Researcher: A valine on one strand of the target, a thiamine-biosynthesis protein, lies against both helices of this minibinder.

The target sequence is MINMSNIITINVNGNPYSCKDTMTLSALITYLSFNPQLVAVEHNHEVIPGNSWSSISIKDKDHIEIVTIVGGGSNILC

The starting binder is PPLTKKEQKELAERKIKSTIRIAKKRIDKYIAMLENPRGMSGEEITIAKIRIIAYTLLAIRMIGRVIRRYLAQQ

Predicted structure:
């Protein structure tokens, strides 16, 4: 069996991240410690509403912008 | 074949209009909730306000990128 560790590289708010190709947009938002209730999200040049985040799988070289004005607990920097 | 300068302008304009339409749809939802806050808690009202601002800022960033790309093509 070929090694199937599918590590992808994505861009979030201008920063590179490595993650598995099974990550959803919803999981990414939580992993980066954003409050999902307080953010607006762009995935590959589209505004994505919150009810769609769990159905979107992240792919290699995806561009994601996560925007909020609330910096509780310094989460906004990641 | 590469787009003409006219086609590049029309594409940028179409992307900007689409961005505004989508962000406005999200913002209008939360504005409508604030105009008729049936049983919303103070926290829920604050969240709606924060979401409006977040979508506004996201739209501005998206439009800025479209314009920058368009200008770089000239």
């Amino acid at each position: 069996m070929i090694n199937m560790s599918n590590i992808i590289t994505i861009n979030v708010n201008g920063n590179p991240y490595s993650c598995k190709d099974t990550m959803t947009l919803s999981a990414l938002i939580t992993y980066l410690s954003f409050n999902p209730q307080l953010v607006a999200v762009e995935h590959n040049h589209e505004v994505i509403p919150g009810n769609s985040w769990s159905s979107i799988s992240i792919k290699d070289k995806d561009h994601i912008e996560i925007v909020t004005i609330v910096g509780g607990g310094s989460n906004i920097l990641c | 074949p590469p787009l003409t300068k006219k086609e590049q302008k029309e594409l940028a304009e179409r992307k900007i209009k689409s961005t505004i339409r989508i962000a406005k749809k999200r913002i209008d939802k939360y504005i409508a909730m604030l105009e008729n806050p049936r049983g919303m808690s103070g926290e829920e009202i604050t969240i709606a306000k924060i979401r409006i601002i977040a979508y506004t800022l996201l739209a501005i960033r998206m439009i800025g990128r479209v314009i920058r790309r368009y200008l770089a093509q000239q």

Modeller: That is the target's Val47. Nearby are its nonpolar Leu38, Ala40, Val67 and Ile69 and its acidic Glu42 and Glu65, all met by the binder's second helix. Every structure here is computed, and so is every verdict on binding; none is measured.

Researcher: Taking the start as the baseline, does Y55E with R61Y help or hurt?

Modeller: It hurts predicted binding badly, and the binder sits differently. Its Tyr55 lay against target Ala40 and Val47, whereas Glu55 only grazes Gln37. Binder Tyr61 reaches target Val67 and Ile69 but lacks arginine's salt bridge to Glu65. Either loss could matter.

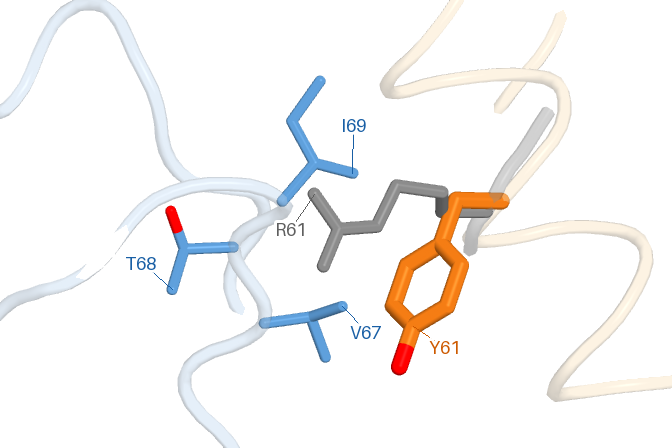
R61Y near target Val67 and Ile69, with the old binder laid onto the new pose, the old side chain gray, the new orange and target residues blue. In every panel, a dashed line is a polar contact in that particular model; the description keeps to bonds found in a majority of the models.

Researcher: What is the expected outcome of A54M with R61P?

Modeller: Probably much diminished binding, with no reliable placement of the binder. Its Ala54 lightly touches target Leu38, Ala40, Val67 and their neighbours, where methionine may not fit. Proline removes the charge that paired with target Glu65 and may also distort the helix.

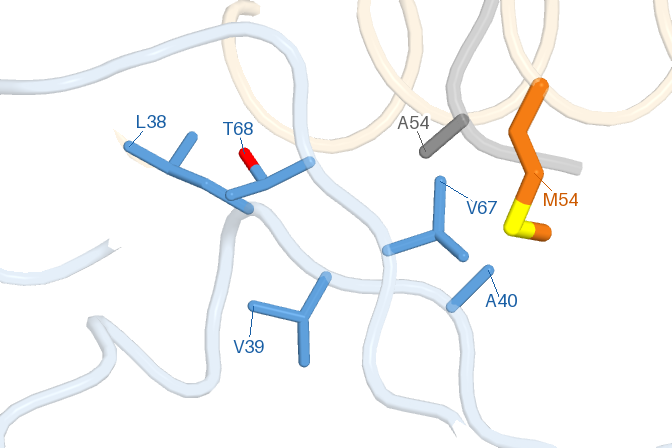
A54M overlaid on the earlier pose, beside target Leu38, Ala40 and Val67.

Researcher: Suppose I order the mutant with I53F and L58S. Should it bind better or worse than the baseline?

Modeller: Far worse, by prediction, and its position on the target is uncertain. Binder Ile53 rests on target Ile69, while binder Leu58 nestles among Ala40, Val41, Glu42, Val47 and Val67. Serine would cover that patch poorly, though this pair cannot separate the two effects.

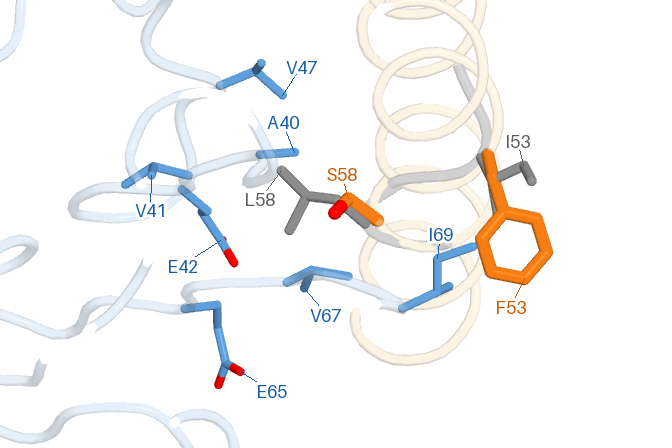
L58S and I53F on the earlier pose, with target Ala40, Val47, Val67 and Ile69.

Researcher: In your opinion, does R61K push affinity up or down?

Modeller: Up, as modelled, and this mutant becomes the baseline. Binder Lys61 keeps the salt bridge to target Glu65 and lies against that residue, where arginine leaned on Val67. The shorter side chain may place its positive charge more comfortably.

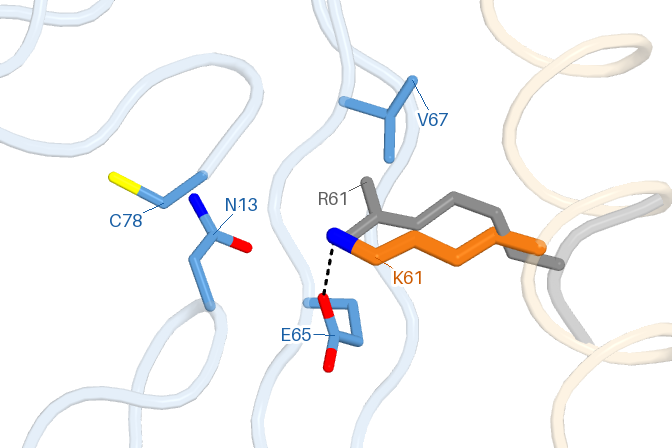
R61K beside target Asn13, Glu65 and Val67.

Researcher: Does L58S alone hurt or help?

Modeller: It hurts greatly in the prediction, leaving no trustworthy bound arrangement. Binder Leu58 spans the target's strands from Val47 across Ala40 to Val67. A small polar serine presumably leaves that surface uncovered, and this time no second swap shares the blame.

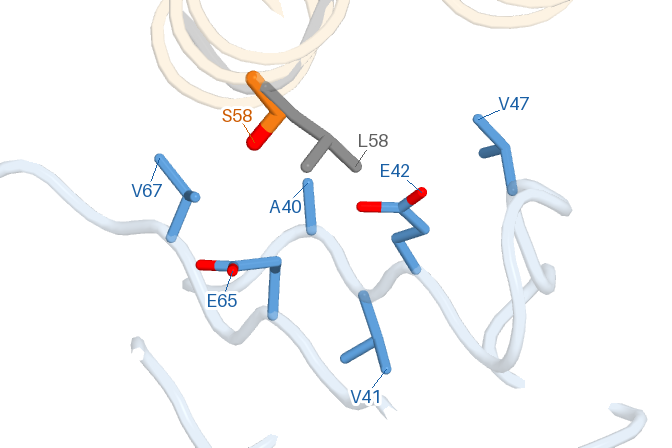
L58S on the earlier pose, facing target Ala40, Val47 and Val67.

Researcher: What should I expect from I53L?

Modeller: Probably much weaker binding. Binder Leu53 still meets target Ile69, but binder Leu58 loses target Val41 and Val47, and binder Met62 also loses Val47. Moving a branch within the side chain seems enough to disturb packing farther along the helix.

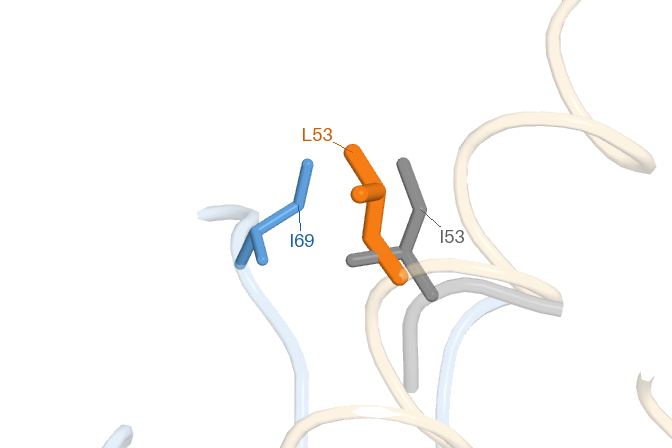
I53L next to target Ile69.

Researcher: Would a mutant with A54W and K61Y be a better or worse one to order?

Modeller: Much worse; predicted binding drops and no clear docking emerges. Tryptophan is probably too bulky for the space binder Ala54 occupies over target Ala40 and Val67, and tyrosine cannot replace lysine's salt bridge to target Glu65. Either could be responsible.

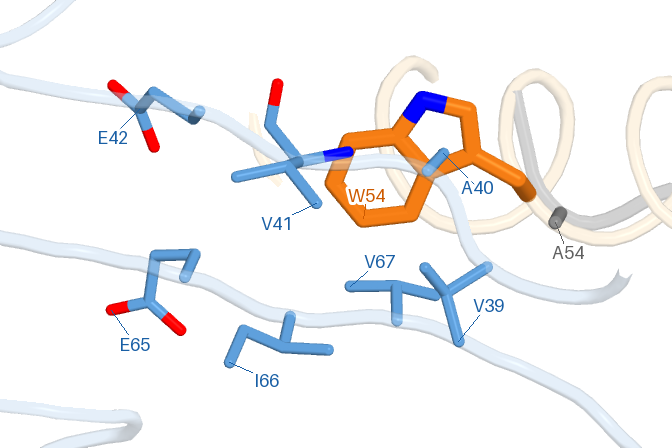
A54W on the earlier pose, among target Val39, Ala40 and Val67.

Researcher: Which way does L58Y move affinity?

Modeller: Sharply down, by computation, with the binder's placement in doubt. Tyrosine is longer and more rigid than leucine and ends in a hydroxyl. Since serine also fares badly, the patch around target Ala40, Val47 and Val67 appears to favor a nonpolar side chain of a particular size.

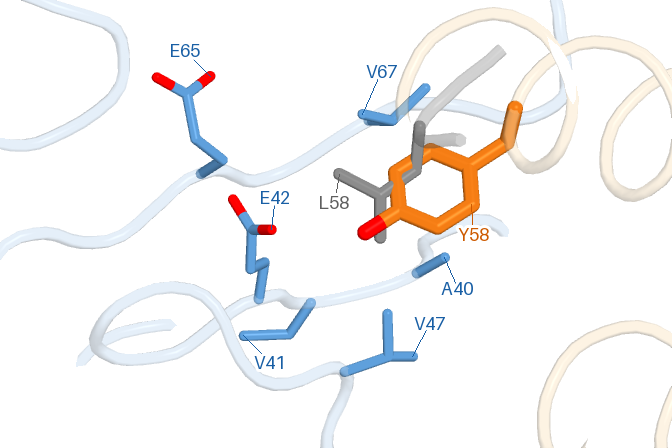
L58Y with target Ala40, Glu42, Val47 and Val67.

Researcher: Is K61L a help or a hindrance?

Modeller: A large hindrance to predicted binding, and the complex is no longer well defined. Leucine suits a helix but offers no charge to target Glu65. This single swap suggests that the salt bridge, which both lysine and arginine make, is what binder position 61 contributes.

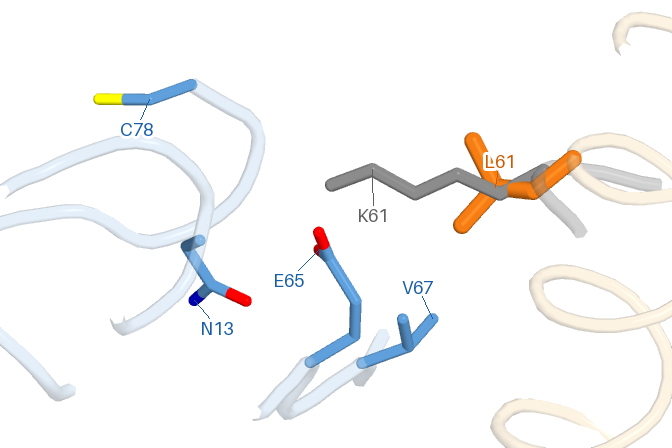
K61L on the earlier pose, near target Glu65 and Val67.

Researcher: What is the likely result of R26L, on the first helix?

Modeller: Probably greatly reduced binding. Binder Arg26 lies against target Pro49, while leucine merely brushes Val47. Binder Thr19 and Arg65 gain hydrogen bonds to target His45, but binder Leu58 loses target Val41 and binder Met62 loses Val47. The gains apparently do not make up for the lost packing.

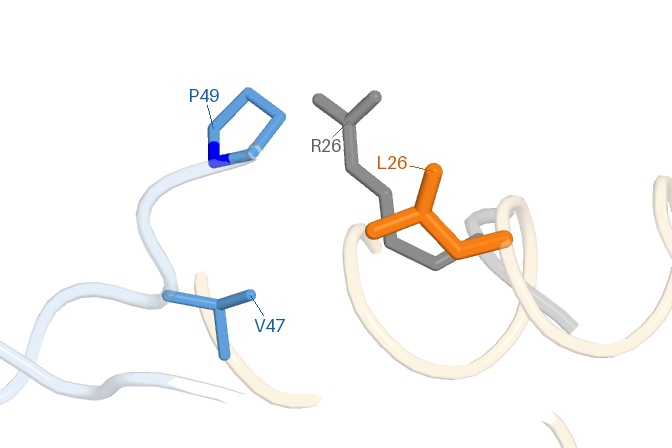
R26L beside target Val47 and Pro49.

Researcher: I'm considering A54Y with R65H. Better or worse than the baseline?

Modeller: Far worse in predicted binding, without a dependable fit. Histidine is shorter than binder Arg65 and mostly neutral, so the salt bridge to target Glu42 probably goes. Tyrosine may crowd the target's strands, but every enlargement of binder Ala54 so far comes with another swap, so that remains an inference.

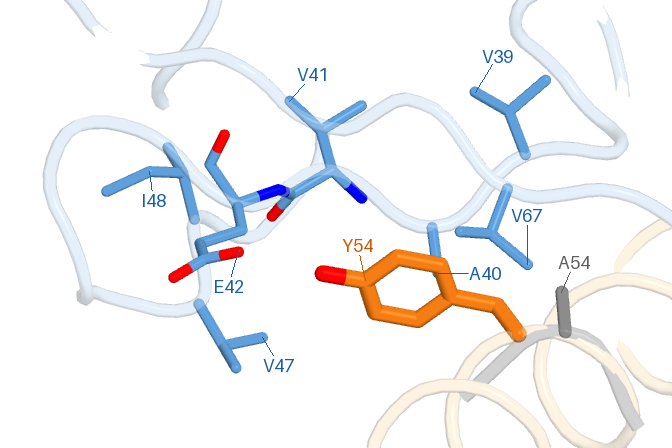
A54Y on the earlier pose, with target Val39, Ala40, Val47 and Val67.

Researcher: Would you say I50T raises or lowers affinity?

Modeller: It lowers the expected affinity a great deal, and the binder shifts. Its Ile50 bridges the target's loop residues Leu38 and Ile69, whereas threonine hardly reaches Ile69. Threonine is similarly branched but smaller and polar, which likely suits those greasy neighbours poorly.

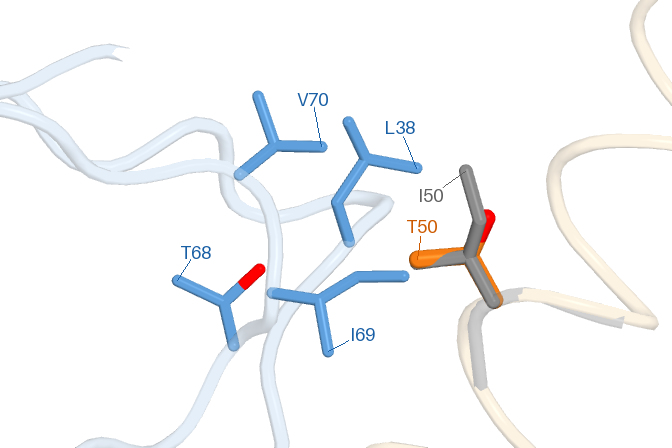
I50T among target Leu38, Ile69 and Val70.

Researcher: Do I22S and R26K together help or hurt?

Modeller: They hurt modelled binding severely. Binder Ser22 still touches target Val47, as isoleucine did, and binder Lys26 keeps target Pro49 while adding Val47. The contacts do not explain this drop.

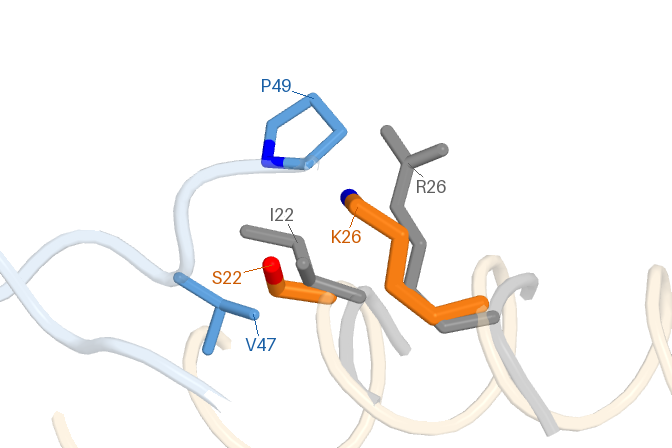
R26K and I22S beside target Val47 and Pro49.

Researcher: What outcome is expected for I50T with L57R?

Modeller: Probably far poorer binding, and no convincing complex forms in the prediction. Binder Leu57 only skims target Val67 and Ile69, so arginine would bring a charge to a nonpolar edge. I50T is already very costly alone, so arginine's own effect is unknown.

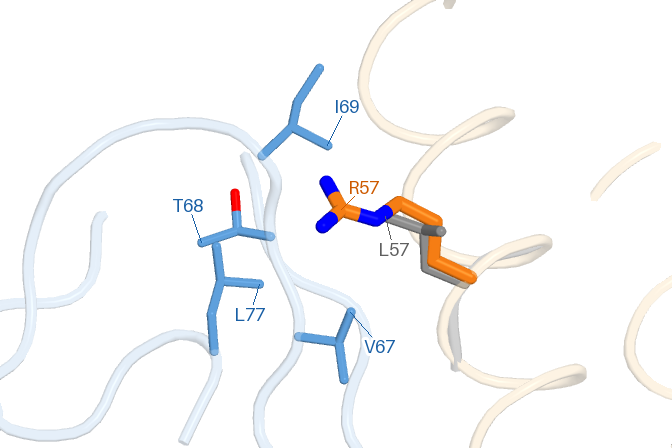
L57R on the earlier pose, near target Val67, Ile69 and Leu77.

Researcher: If I order R51M, should I expect better or worse binding?

Modeller: Better; predicted binding improves, and R51M joins R61K in the baseline. Binder Arg51 lay against target Gln37 and hydrogen-bonded to its backbone. Methionine gives that up and settles onto target Leu38 and Val39. Covering those nonpolar residues may be worth more than a hydrogen bond for which water competes.

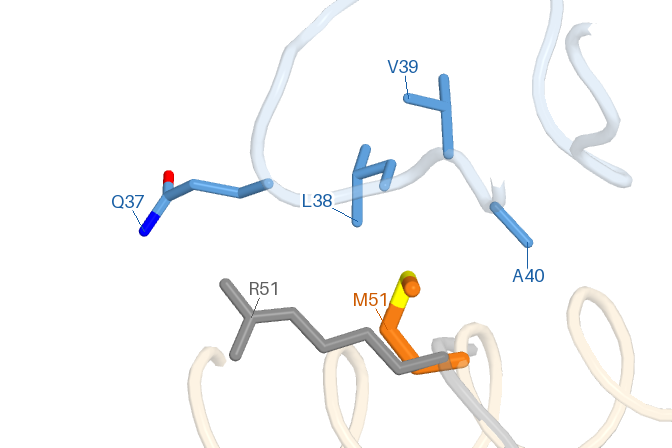
R51M with target Gln37, Leu38 and Val39.

Researcher: Does I22Q with R69E send affinity up or down?

Modeller: Up, by prediction, and both swaps enter the baseline. Binder Gln22 keeps isoleucine's contact with target Val47 and adds hydrogen bonds to the backbone of His45 and Val47. Binder Glu69 just grazes target His45, where arginine had no steady partner. Binder Met62 and Arg65 also gain contact with target His45, and Arg65 with target His63. Glutamine's amide is a plausible cause, but neither swap is tested alone.

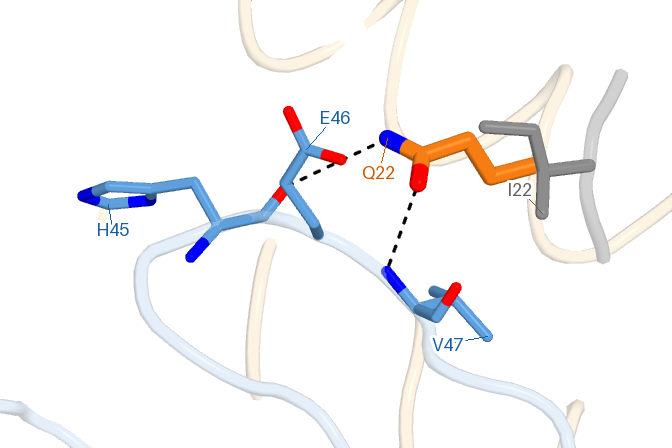
I22Q beside target His45, Glu46 and Val47.

Researcher: On that baseline, does L58A hurt or help?

Modeller: It hurts computed binding heavily, and the binder finds no assured position. Alanine is nonpolar and favors helices, so the likely problem is reach: a methyl group cannot fill the space leucine occupies between target Ala40, Val47 and Val67.

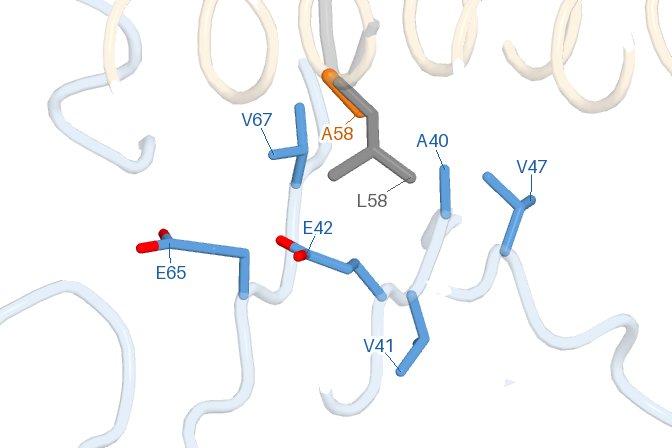
L58A on the earlier pose, facing target Ala40, Val47 and Val67.

Researcher: What do you expect of I60L with E69L?

Modeller: Probably much diminished binding. Binder position 60 has no steady target contact before or after, and position 69 loses its faint touch on target His45. Binder Thr19 gains target Glu42 and His45, but binder Arg26 leaves Pro49 and binder Leu58 loses Ala40 and Val41. The effect looks indirect, and its source is unclear.

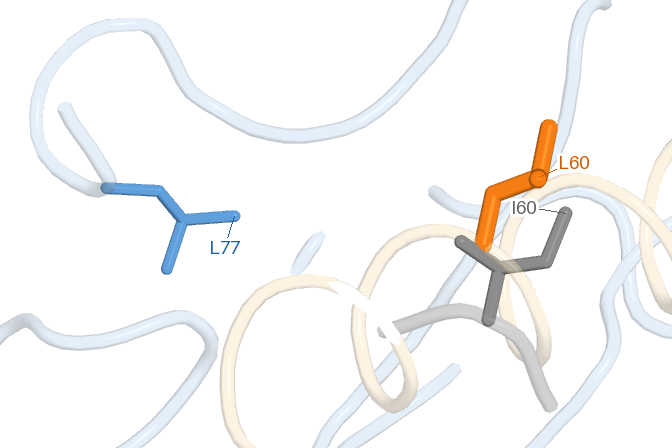
I60L with target Leu77.

Researcher: Which design comes out best overall?

Modeller: The one carrying I22Q, R51M, R61K and R69E. It is predicted to bind far better than the start, with a confidently modelled interface.

Its sequence is PPLTKKEQKELAERKIKSTIRQAKKRIDKYIAMLENPRGMSGEEITIAKIMIIAYTLLAIKMIGRVIREYLAQQ

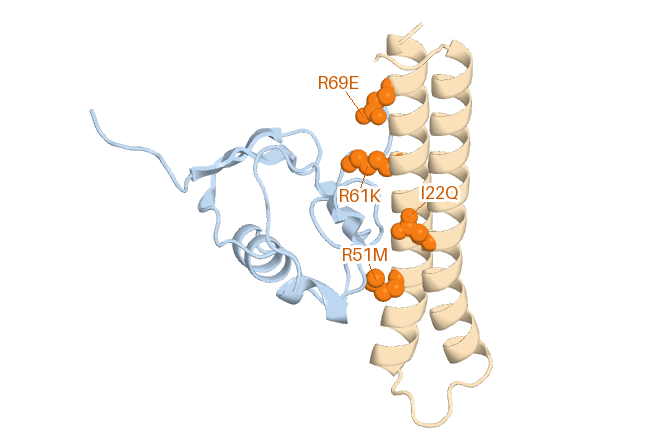
The whole final complex, with the target pale blue, the binder pale orange and side chains that differ from the start as orange spheres.

Researcher: So what does this target want from a binder?

Modeller: The predictions favor a closely fitted nonpolar face on the second helix. At its centre is binder Leu58, over target Ala40, Val47 and Val67, where serine, alanine and tyrosine all do badly. Binder Tyr55 and Met62 flank it, and position 54 probably needs to stay small. Toward the target's Leu38, Val39 and Ile69, they favor isoleucine at binder positions 50 and 53 and methionine at 51.

Around that face they favor matched polar groups: binder Lys61 for target Glu65, and binder Arg65, which in the best design pairs with both Glu42 and Glu65. On the binder's first helix, Arg26 covers target Pro49, and Gln22, favored together with Glu69, reaches the target backbone at His45 and Val47. The predictions argue against removing the positive charge at binder position 61, making the nonpolar contacts small or polar, and assuming that leucine can stand in for isoleucine.